Mutating a minibinder against a heme NO-binding domain

The target is a heme NO-binding domain-containing protein from Gammaproteobacteria.

Target sequence: MKGIILTEFVEFLEQTVGENTAQKIIDDSQVASEGAYSRVGQYDYHELIQLLTQSVAETEQQAEVLLQGFADHMFKVFKRDYQVFFEGTDNAISMLIQIDNHIHVEVQKLYPDAELPKFDYTLQGSQLTLRYQSPRPFAQVAYALVGACLKYFGDKEKLISSELSQDLKSATFVVATA

Starting binder sequence: SELERALEELKRRFRPILREYRETGDFERMARELAELSRELLEKHRDNPEARRGINEFFLQHLFFMAFFHDPNQ

Folding the sequences together gives this model.
């Protein structure tokens, strides 16, 4: 997992619960890094799961609610820092549709052993069915990012159903224009 | 089509940026270099809304994909 994701998760916690409570969450999570993440580092994705689990325990908020808040935070960060990528995007469905899978091909050439998630879709009229499959249990992260995307575009499209597998390695999302 | 040509050029120029990222691990540097490439391609295709939309959606999906879901083994 990229260090920027973990540094921004810590920043999100500090903004949400304050620095002292965020430090307590980090300490009690027993993450190997002790919360000292480099933005250029690579880390075990289980550290995010440990931080999230301890955040749930400390705040008594559901993991879904905390991940939704984190996904919204990341949209703000990327919009602030990489605004050019958001120019010309005008709705959530067009952003959620994979226009080109060439990124997977180029990533696989450089990282031949990478276990990459798959996203595929069916679009019928104004209804998008998006499917997520991954060797990793990140379906709740995918759910939160879909929600953040819909919110970013002003809730003009709505998530009308979601189904996450019990192992969190797959999900189906149905999005429709409101 | 102009969209297909834009995406083909994008693919060719994306590869060395990914290679540098593999060596540095610097996601933010990679994202800044992709932003510069995006600005160049958007200007080149300023008169084609479909090409411009395709360029931006490609990079935006890549940004989120690389950030959250790419975790290289090794």
């Amino acid at each position: 997992m990229k260090g920027i994701i973990l540094t921004e998760f810590v920043e999100f916690l500090e903004q949400t619960v304050g620095e002292n409570t965020a430090q307590k969450i980090i300490d009690d999570s027993q993450v190997a890094s002790e919360g000292a993440y480099s933005r250029v580092g690579q880390y075990d994705y289980h550290e995010l799961i440990q931080l999230l689990t301890q955040s749930v325990a400390e705040t008594e908020q559901q993991a879904e609610v905390l991940l939704q808040g984190f996904a919204d935070h990341m949209f703000k960060v990327f919009k602030r820092d990489y605004q050019v990528f958001f120019e010309g995007t005008d709705n959530a469905i067009s952003m959620l549709i994979q226009i080109d899978n060439h990124i997977h091909v180029e990533v696989q050439k450089l990282y031949p052993d990478a276990e990459l998630p798959k996203f595929d879709y069916t679009l019928q009229g104004s209804q998008l069915t998006l499917r997520y499959q991954s060797p990793r249990p990140f379906a709740q992260v995918a759910y939160a990012l879909v929600g953040a995307c819909l919110k970013y575009f002003g809730d003009k499209e709505k998530l009308i159903s979601s189904e996450l597998s019990q192992d969190l390695k797959s999900a189906t999302f149905v999005v429709a224009t409101a | 089509s102009e969209l297909e040509r834009a995406l083909e050029e994008l693919k060719r120029r994306f590869r060395p940026i990914l290679r540098e990222y593999r060596e540095t691990g610097d996601f933010e540097r990679m994202a800044r270099e992709l932003a510069e490439l995006s600005r160049e391609l958007l200007e080149k295709h300023r008169d084609n809304p479909e090409a411009r939309r395709g360029i931006n959606e490609f990079f935006l999906q890549h940004l989120f994909f690389m950030a959250f879901f790419h975790d290289p083994n090794q």

All structures and binding outcomes described here come from computation, and none has been measured.

Q: The first design makes two mutations in the starting binder, D26E and F64D. Asp26, in a loop, touches the target's Val40, while Phe64, in helix 3, lies among the target's Phe75, Phe78, Met95 and Leu145. What happens to predicted binding?

A: It is far weaker, and the starting binder remains the incumbent, the best design so far. No reliable bound arrangement emerges, so there are no new contacts to read. Burying a charged aspartate among hydrophobic side chains is the likely cost, though the two mutations are not separated.

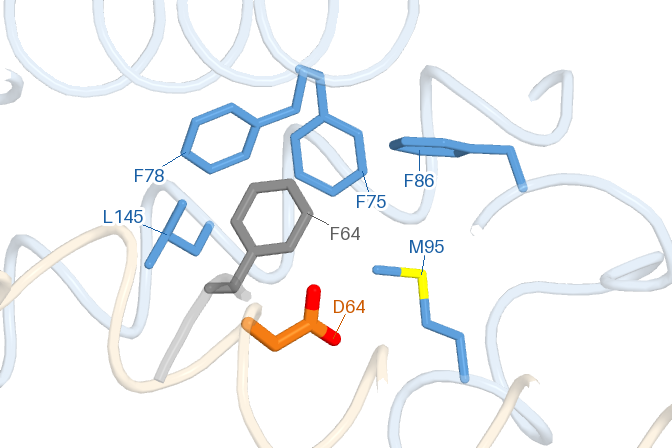
F64D laid onto the earlier pose near target Phe75, Phe78, Met95 and Leu145, with the old side chain gray, the new one orange and target residues blue. Each close-up shows one of several predicted models, with close polar atoms joined by dashes; a bond that most other predictions lack is treated as absent in the text.

Q: What about A35V with Q61H? Ala35, in helix 2, rests against target Phe85, and Gln61, in helix 3, hydrogen-bonds to the backbone of target Met95 and Ile97.

A: The pair is expected to hurt badly, and the binder cannot be placed with confidence. Branched valine may crowd Phe85, or the stiffer histidine may fail to reach the backbone as glutamine does.

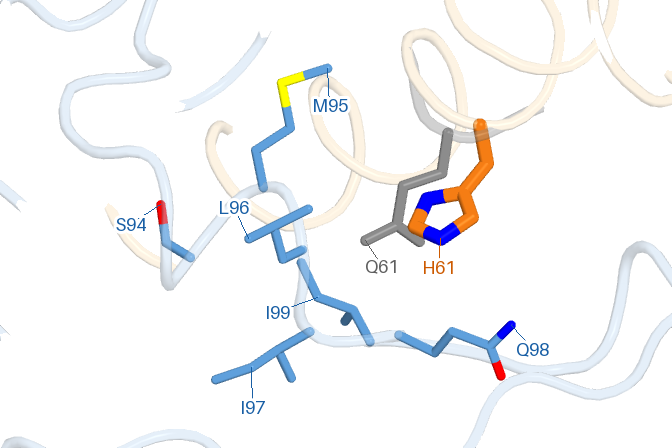
Q61H laid onto the earlier pose, beside target residues Ser94 to Ile99.

Q: N56S and E57S shorten two neighbours in helix 3. Asn56 touches target Phe85 and bonds to the backbone of target Glu87, while Glu57 bonds to target Ser94. How do two serines fare?

A: Predicted binding is improved, and this design becomes the incumbent. Ser56 hydrogen-bonds to the target backbone at Phe85 and Gly88. Ser57 does so at Met95 and also touches target Gln98. Short polar side chains may let the helix settle against this stretch of backbone, although neither serine can be credited alone.

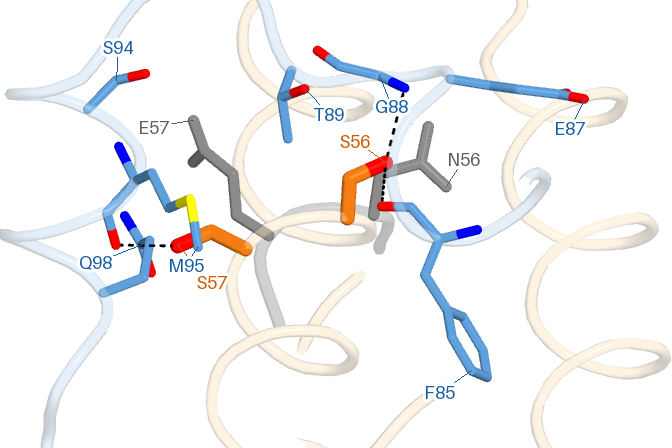
N56S and E57S with target Phe85, Glu87, Gly88, Ser94, Met95 and Gln98.

Q: In the new incumbent, Phe64 contacts target Phe75, Phe78 and Leu145. What does the larger ring of F64W do?

A: Predicted binding is reduced. Trp64 keeps those partners and adds target Met74, while binder Ser38 loses touch with target Val84. The pocket probably fits phenylalanine better than the bulkier indole, so an added contact need not mean a better fit.

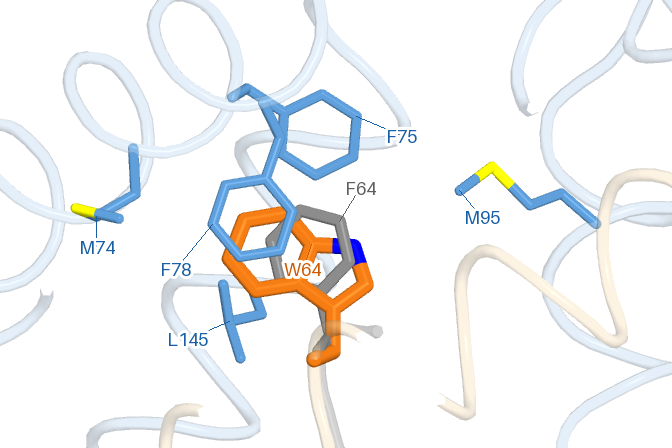
F64W among target Met74, Phe75, Phe78, Met95 and Leu145.

Q: His70, in the loop after helix 3, leans on target Tyr111. Does H70F help or hurt?

A: It is expected to help, and it joins the two serines in the incumbent. The binder's Phe70 contacts target Val107, Tyr111, Leu116 and Pro117, and its backbone hydrogen-bonds to target Lys2. This largely nonpolar patch plausibly prefers a phenyl ring to a polar imidazole, which costs more to take out of water.

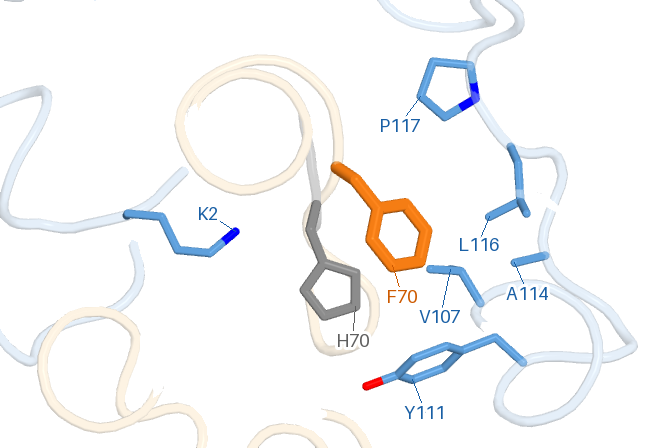
H70F with target Lys2, Val107, Tyr111, Leu116 and Pro117.

Q: Consider R52H with F69W, both in helix 3. Arg52 only grazes target Glu87 and Gly88, whereas Phe69 is enclosed by target Pro117, Phe119, Tyr132, Phe138, Val141, Ala142 and Leu145. What follows?

A: Predicted binding is essentially unchanged, so the incumbent stays. His52 remains peripheral, and Trp69 keeps the same neighbours while adding a hydrogen bond to Tyr132. The pocket seems to accept a larger aromatic, but the extra bond brings no evident gain in this pairing.

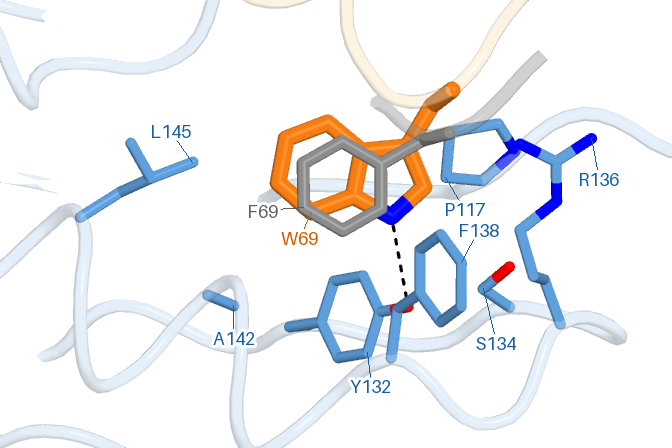
F69W with target Pro117, Tyr132, Phe138, Ala142 and Leu145.

Q: Pro72, in the binder's terminal loop, sits against target Tyr111. How does P72F compare?

A: Predicted binding is much weaker. Phe72 still touches Tyr111, but binder Tyr21 and Met66 lose their hydrogen bonds to target Lys2, even as binder Gly25 gains one. Proline's rigidity may hold the loop in a useful shape that phenylalanine cannot maintain.

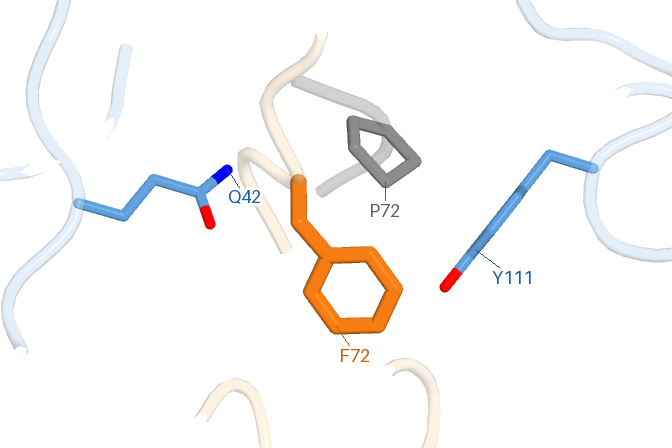
P72F beside target Gln42 and Tyr111.

Q: In helix 2, Ala35 meets target Phe85 and Leu42 meets target Val84. What comes of A35L with L42H?

A: A large drop in predicted binding. Leu35 reaches target Tyr82 as well as Phe85, His42 shifts to Phe85, and binder Arg39 loses its contact with Val84. Extra bulk at position 35 may push the helix away, which would also fit the valine design, but both designs carry a second mutation.

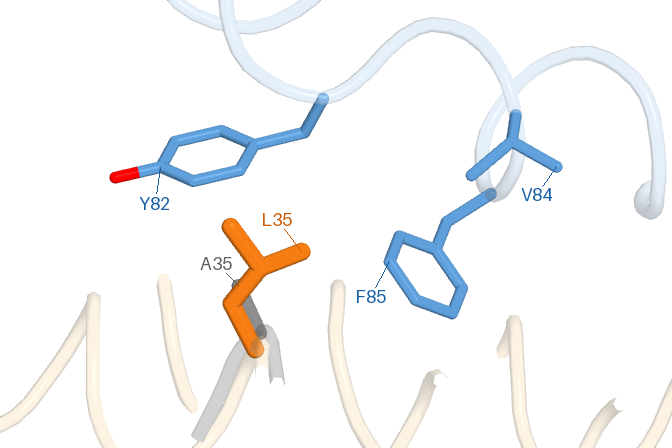
A35L with target Tyr82, Val84 and Phe85.

Q: F59M and F69D replace two rings in helix 3. Phe59 touches target Phe85, and Phe69 fills the target pocket that includes Phe119, Tyr132 and Leu145. What is the effect?

A: Predicted binding is weaker. Met59 retains Phe85. Asp69 hydrogen-bonds to target Tyr132 and Ser134 and forms a salt bridge with target Arg136, but gives up target Phe119, Val141, Ala142 and Leu145. The polar bonds probably do not repay the lost hydrophobic burial, though Met59 may contribute.

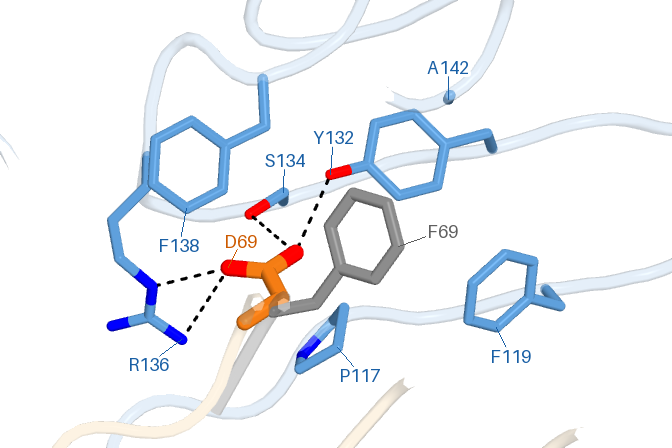
F69D with target Pro117, Phe119, Tyr132, Ser134, Arg136 and Phe138.

Q: The binder's Phe70 lies on target Val107, Tyr111, Leu116 and Pro117, with a backbone bond to target Lys2. Where does F70N lead?

A: To reduced predicted binding. Asn70 loses those contacts and makes only a backbone hydrogen bond to target Gln42. Phenylalanine now outperforms both histidine and asparagine here, suggesting that covering the nonpolar patch is what matters.

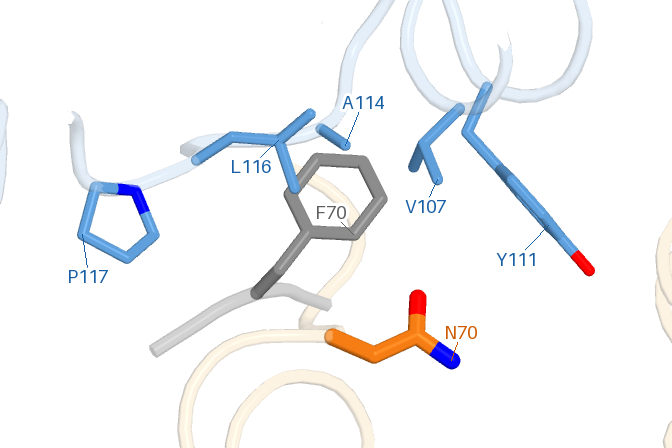
F70N with target Val107, Tyr111, Ala114, Leu116 and Pro117.

Q: F64L and F69V exchange aromatic side chains for aliphatic ones. Phe64 contacts target Phe75, Phe78, Met95 and Leu145, and Phe69 occupies its pocket between target Pro117 and Leu145. How does the design respond?

A: Predicted binding is greatly reduced. Leu64 keeps only Phe75 and Phe78, and Val69 only Pro117. Both are still hydrophobic, so the likely problem is unfilled space, with each position's share unknown.

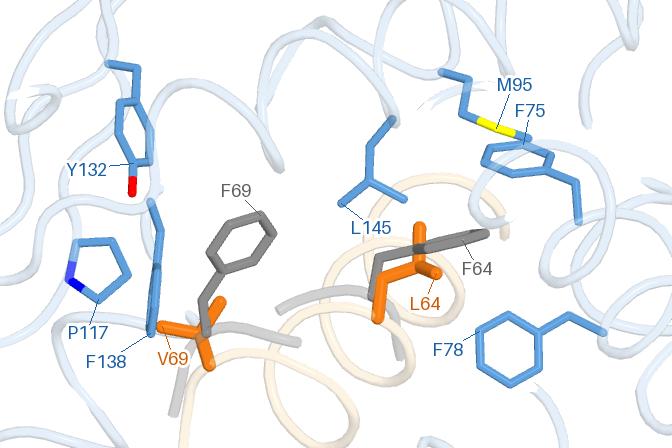
F64L and F69V with target Phe75, Phe78, Met95, Pro117, Tyr132, Phe138 and Leu145.

Q: Ala67, in helix 3, touches target Ile5 and Phe78. What should we expect from A67M?

A: It is expected to hurt a great deal. Met67 adds contacts with target Ile4 and Met74, but the binder's neighbouring Phe68 loses contact with the target's Phe70. The long side chain may be wedging into a space sized for a methyl group and disturbing the packing nearby.

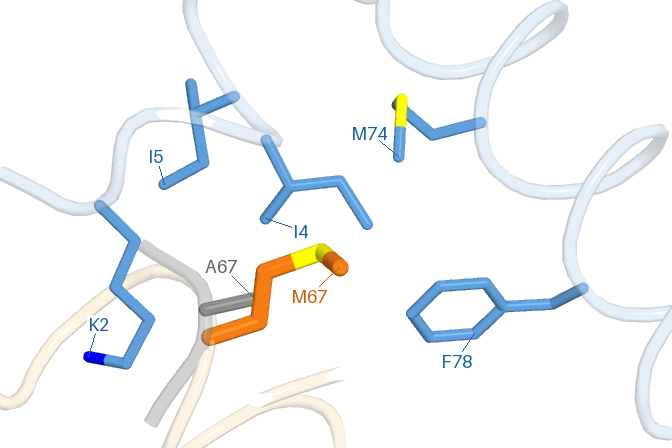
A67M with target Lys2, Ile4, Ile5, Met74 and Phe78.

Q: Take F59I with L63V, both in helix 3. Phe59 rests on target Phe85, and Leu63 on target Phe78, Tyr82 and Phe85. What does trimming them do?

A: It leaves predicted binding about the same, and the incumbent is kept. Ile59 still meets Phe85, and Val63 retains Phe78 and Phe85. These positions appear to tolerate some variation in size among hydrophobic side chains.

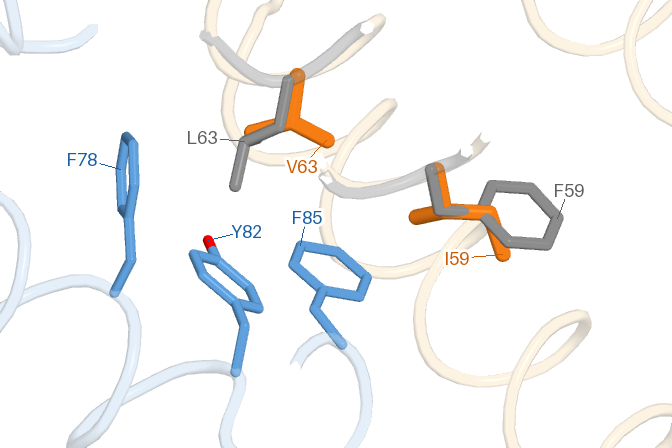
F59I and L63V with target Phe78, Tyr82 and Phe85.

Q: A31V enlarges a helix 2 alanine that touches target Tyr82, while A67G removes the methyl group facing target Ile5 and Phe78. How do they fare together?

A: Predicted binding is far weaker. Val31 adds target Phe85, Gly67 scarcely reaches the target, and binder Met66 loses its backbone bond to target Lys2. Glycine may leave a gap and loosen the helix, but crowding by Val31 is also possible.

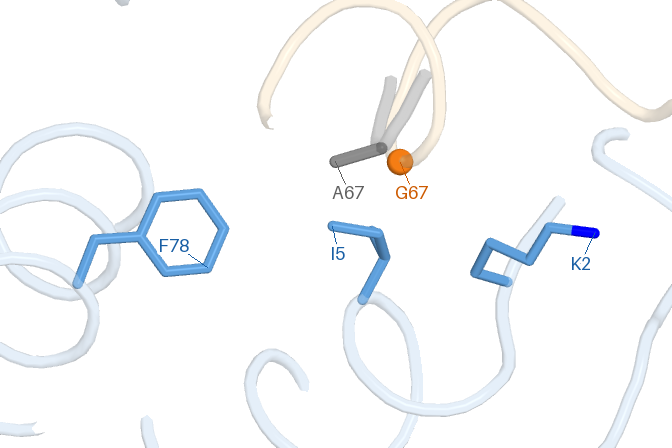
A67G with target Lys2, Ile5 and Phe78.

Q: And A67Q alone, which puts an amide side chain where alanine meets target Ile5 and Phe78?

A: Predicted binding falls sharply. Gln67 keeps both partners and touches target Lys2, yet the bond from binder Met66 to Lys2 disappears. Since methionine and glutamine differ in polarity and both do poorly, size is the likelier obstacle.

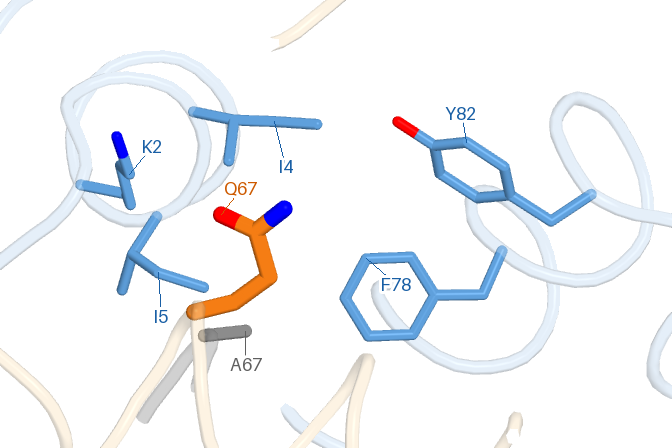
A67Q with target Lys2, Ile4, Ile5, Phe78 and Tyr82.

Q: Leu34, in helix 2, contacts target Phe85. Gln61 bonds to the backbone of target Met95 and Ile97 and touches target Gln98. What results from L34M with Q61S?

A: Predicted binding is stronger, and both mutations enter the incumbent. Met34 keeps Phe85, and Ser61 keeps Gln98 and the Met95 bond. Elsewhere, binder Phe14 and Phe27 gain contact with target Ile103 and Phe78, respectively. The local contacts do not explain the gain, although a small serine or a flexible methionine might let the helices seat better.

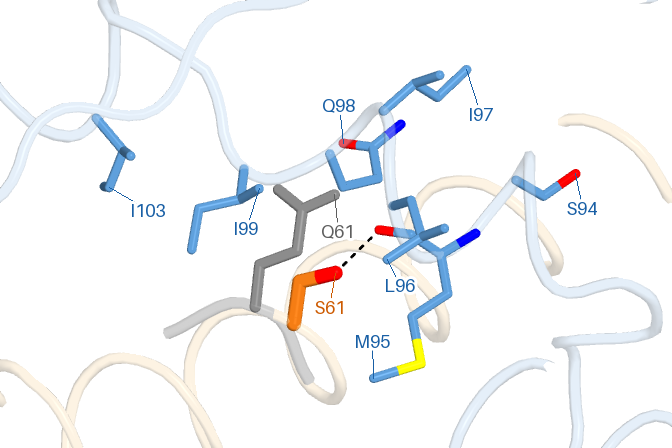
Q61S with target Met95, Ile97, Gln98 and Ile103.

Q: Ser38, in helix 2, touches target Val84 and Phe85. Asp71, in the terminal loop, touches target Met1 and forms salt bridges with target Lys2 and Arg136. What do S38A and D71E do?

A: They are expected to make little difference and are not carried forward. Ala38 has the same partners. Glu71 loses the Lys2 bridge but keeps the one to Arg136 and bonds to the backbone of Met1. The hydroxyl at 38 seems dispensable, and either acid appears to serve at 71.

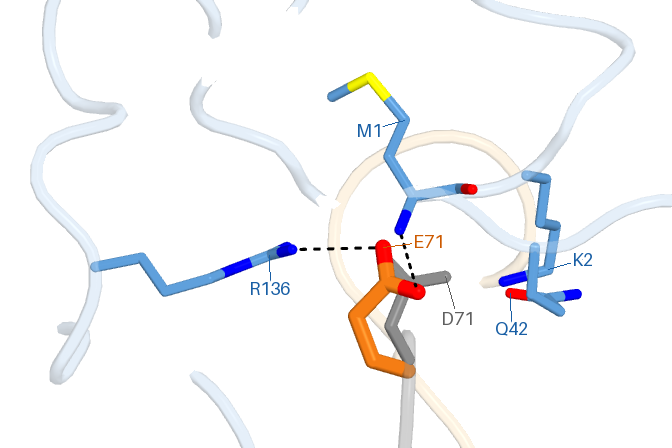
D71E with target Met1, Lys2, Gln42 and Arg136.

Q: Y21R and D71R introduce two arginines. Tyr21, in helix 1, hydrogen-bonds to target Lys2, and Asp71 pairs with target Lys2 and Arg136. Which way does the prediction go?

A: Predicted binding is reduced. Arg21 only brushes target Tyr111, and Arg71 puts a positive charge beside Arg136, with both salt bridges gone. Repulsion and the lost hold on Lys2 are plausible causes, which this design cannot separate.

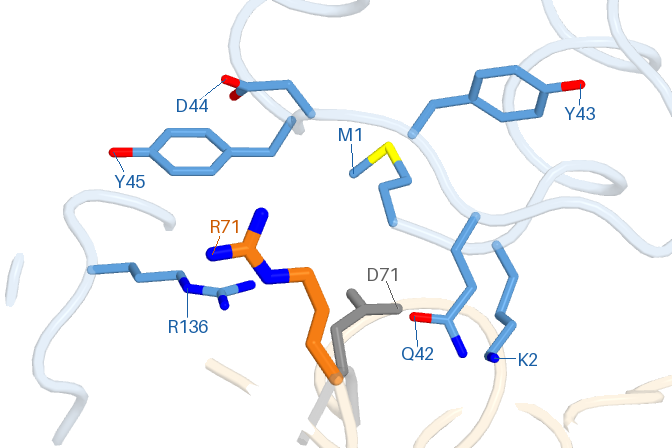
D71R with target Met1, Lys2, Asp44 and Arg136.

The best design overall carries L34M, N56S, E57S, Q61S and H70F. Its predicted binding is far stronger than that of the starting binder, and its interface is modelled with confidence.

Final binder sequence: SELERALEELKRRFRPILREYRETGDFERMAREMAELSRELLEKHRDNPEARRGISSFFLSHLFFMAFFFDPNQ

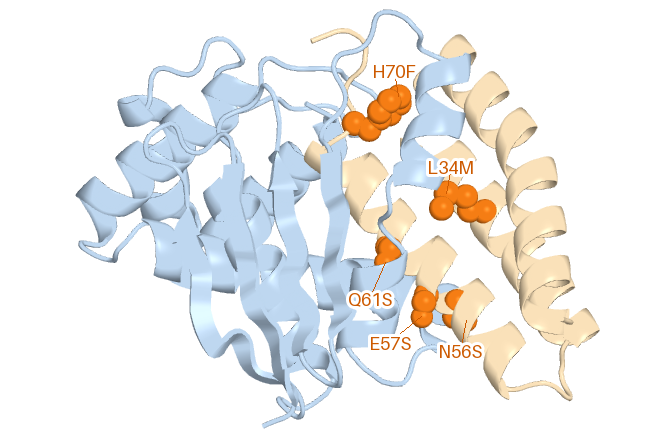
The final complex, with the target pale blue, the binder pale orange and the side chains that differ from the start as orange spheres.

The predictions favor a binder anchored by aromatic rings around the end of helix 3. Position 64 does best with phenylalanine against target Phe75 and Phe78. Position 69 suits phenylalanine or tryptophan beside target Tyr132, and position 70 suits phenylalanine over target Val107 and Leu116. Binder Phe68 is also well surrounded, though it is never varied. Around these rings, the predictions favor alanine at 67, proline at 72 and an acid at 71 facing target Arg136.

Earlier in helix 3, they favor serines at 56, 57 and 61 along the target's backbone and accept smaller hydrophobic residues at 59 and 63, all on the evidence of paired mutations. They disfavor charged or undersized side chains at 64 and 69, tryptophan at 64, polar residues at 70 and long side chains at 67. Extra bulk at 35, glycine at 67 and a positive charge at 71 also look worth avoiding, though none is tested alone.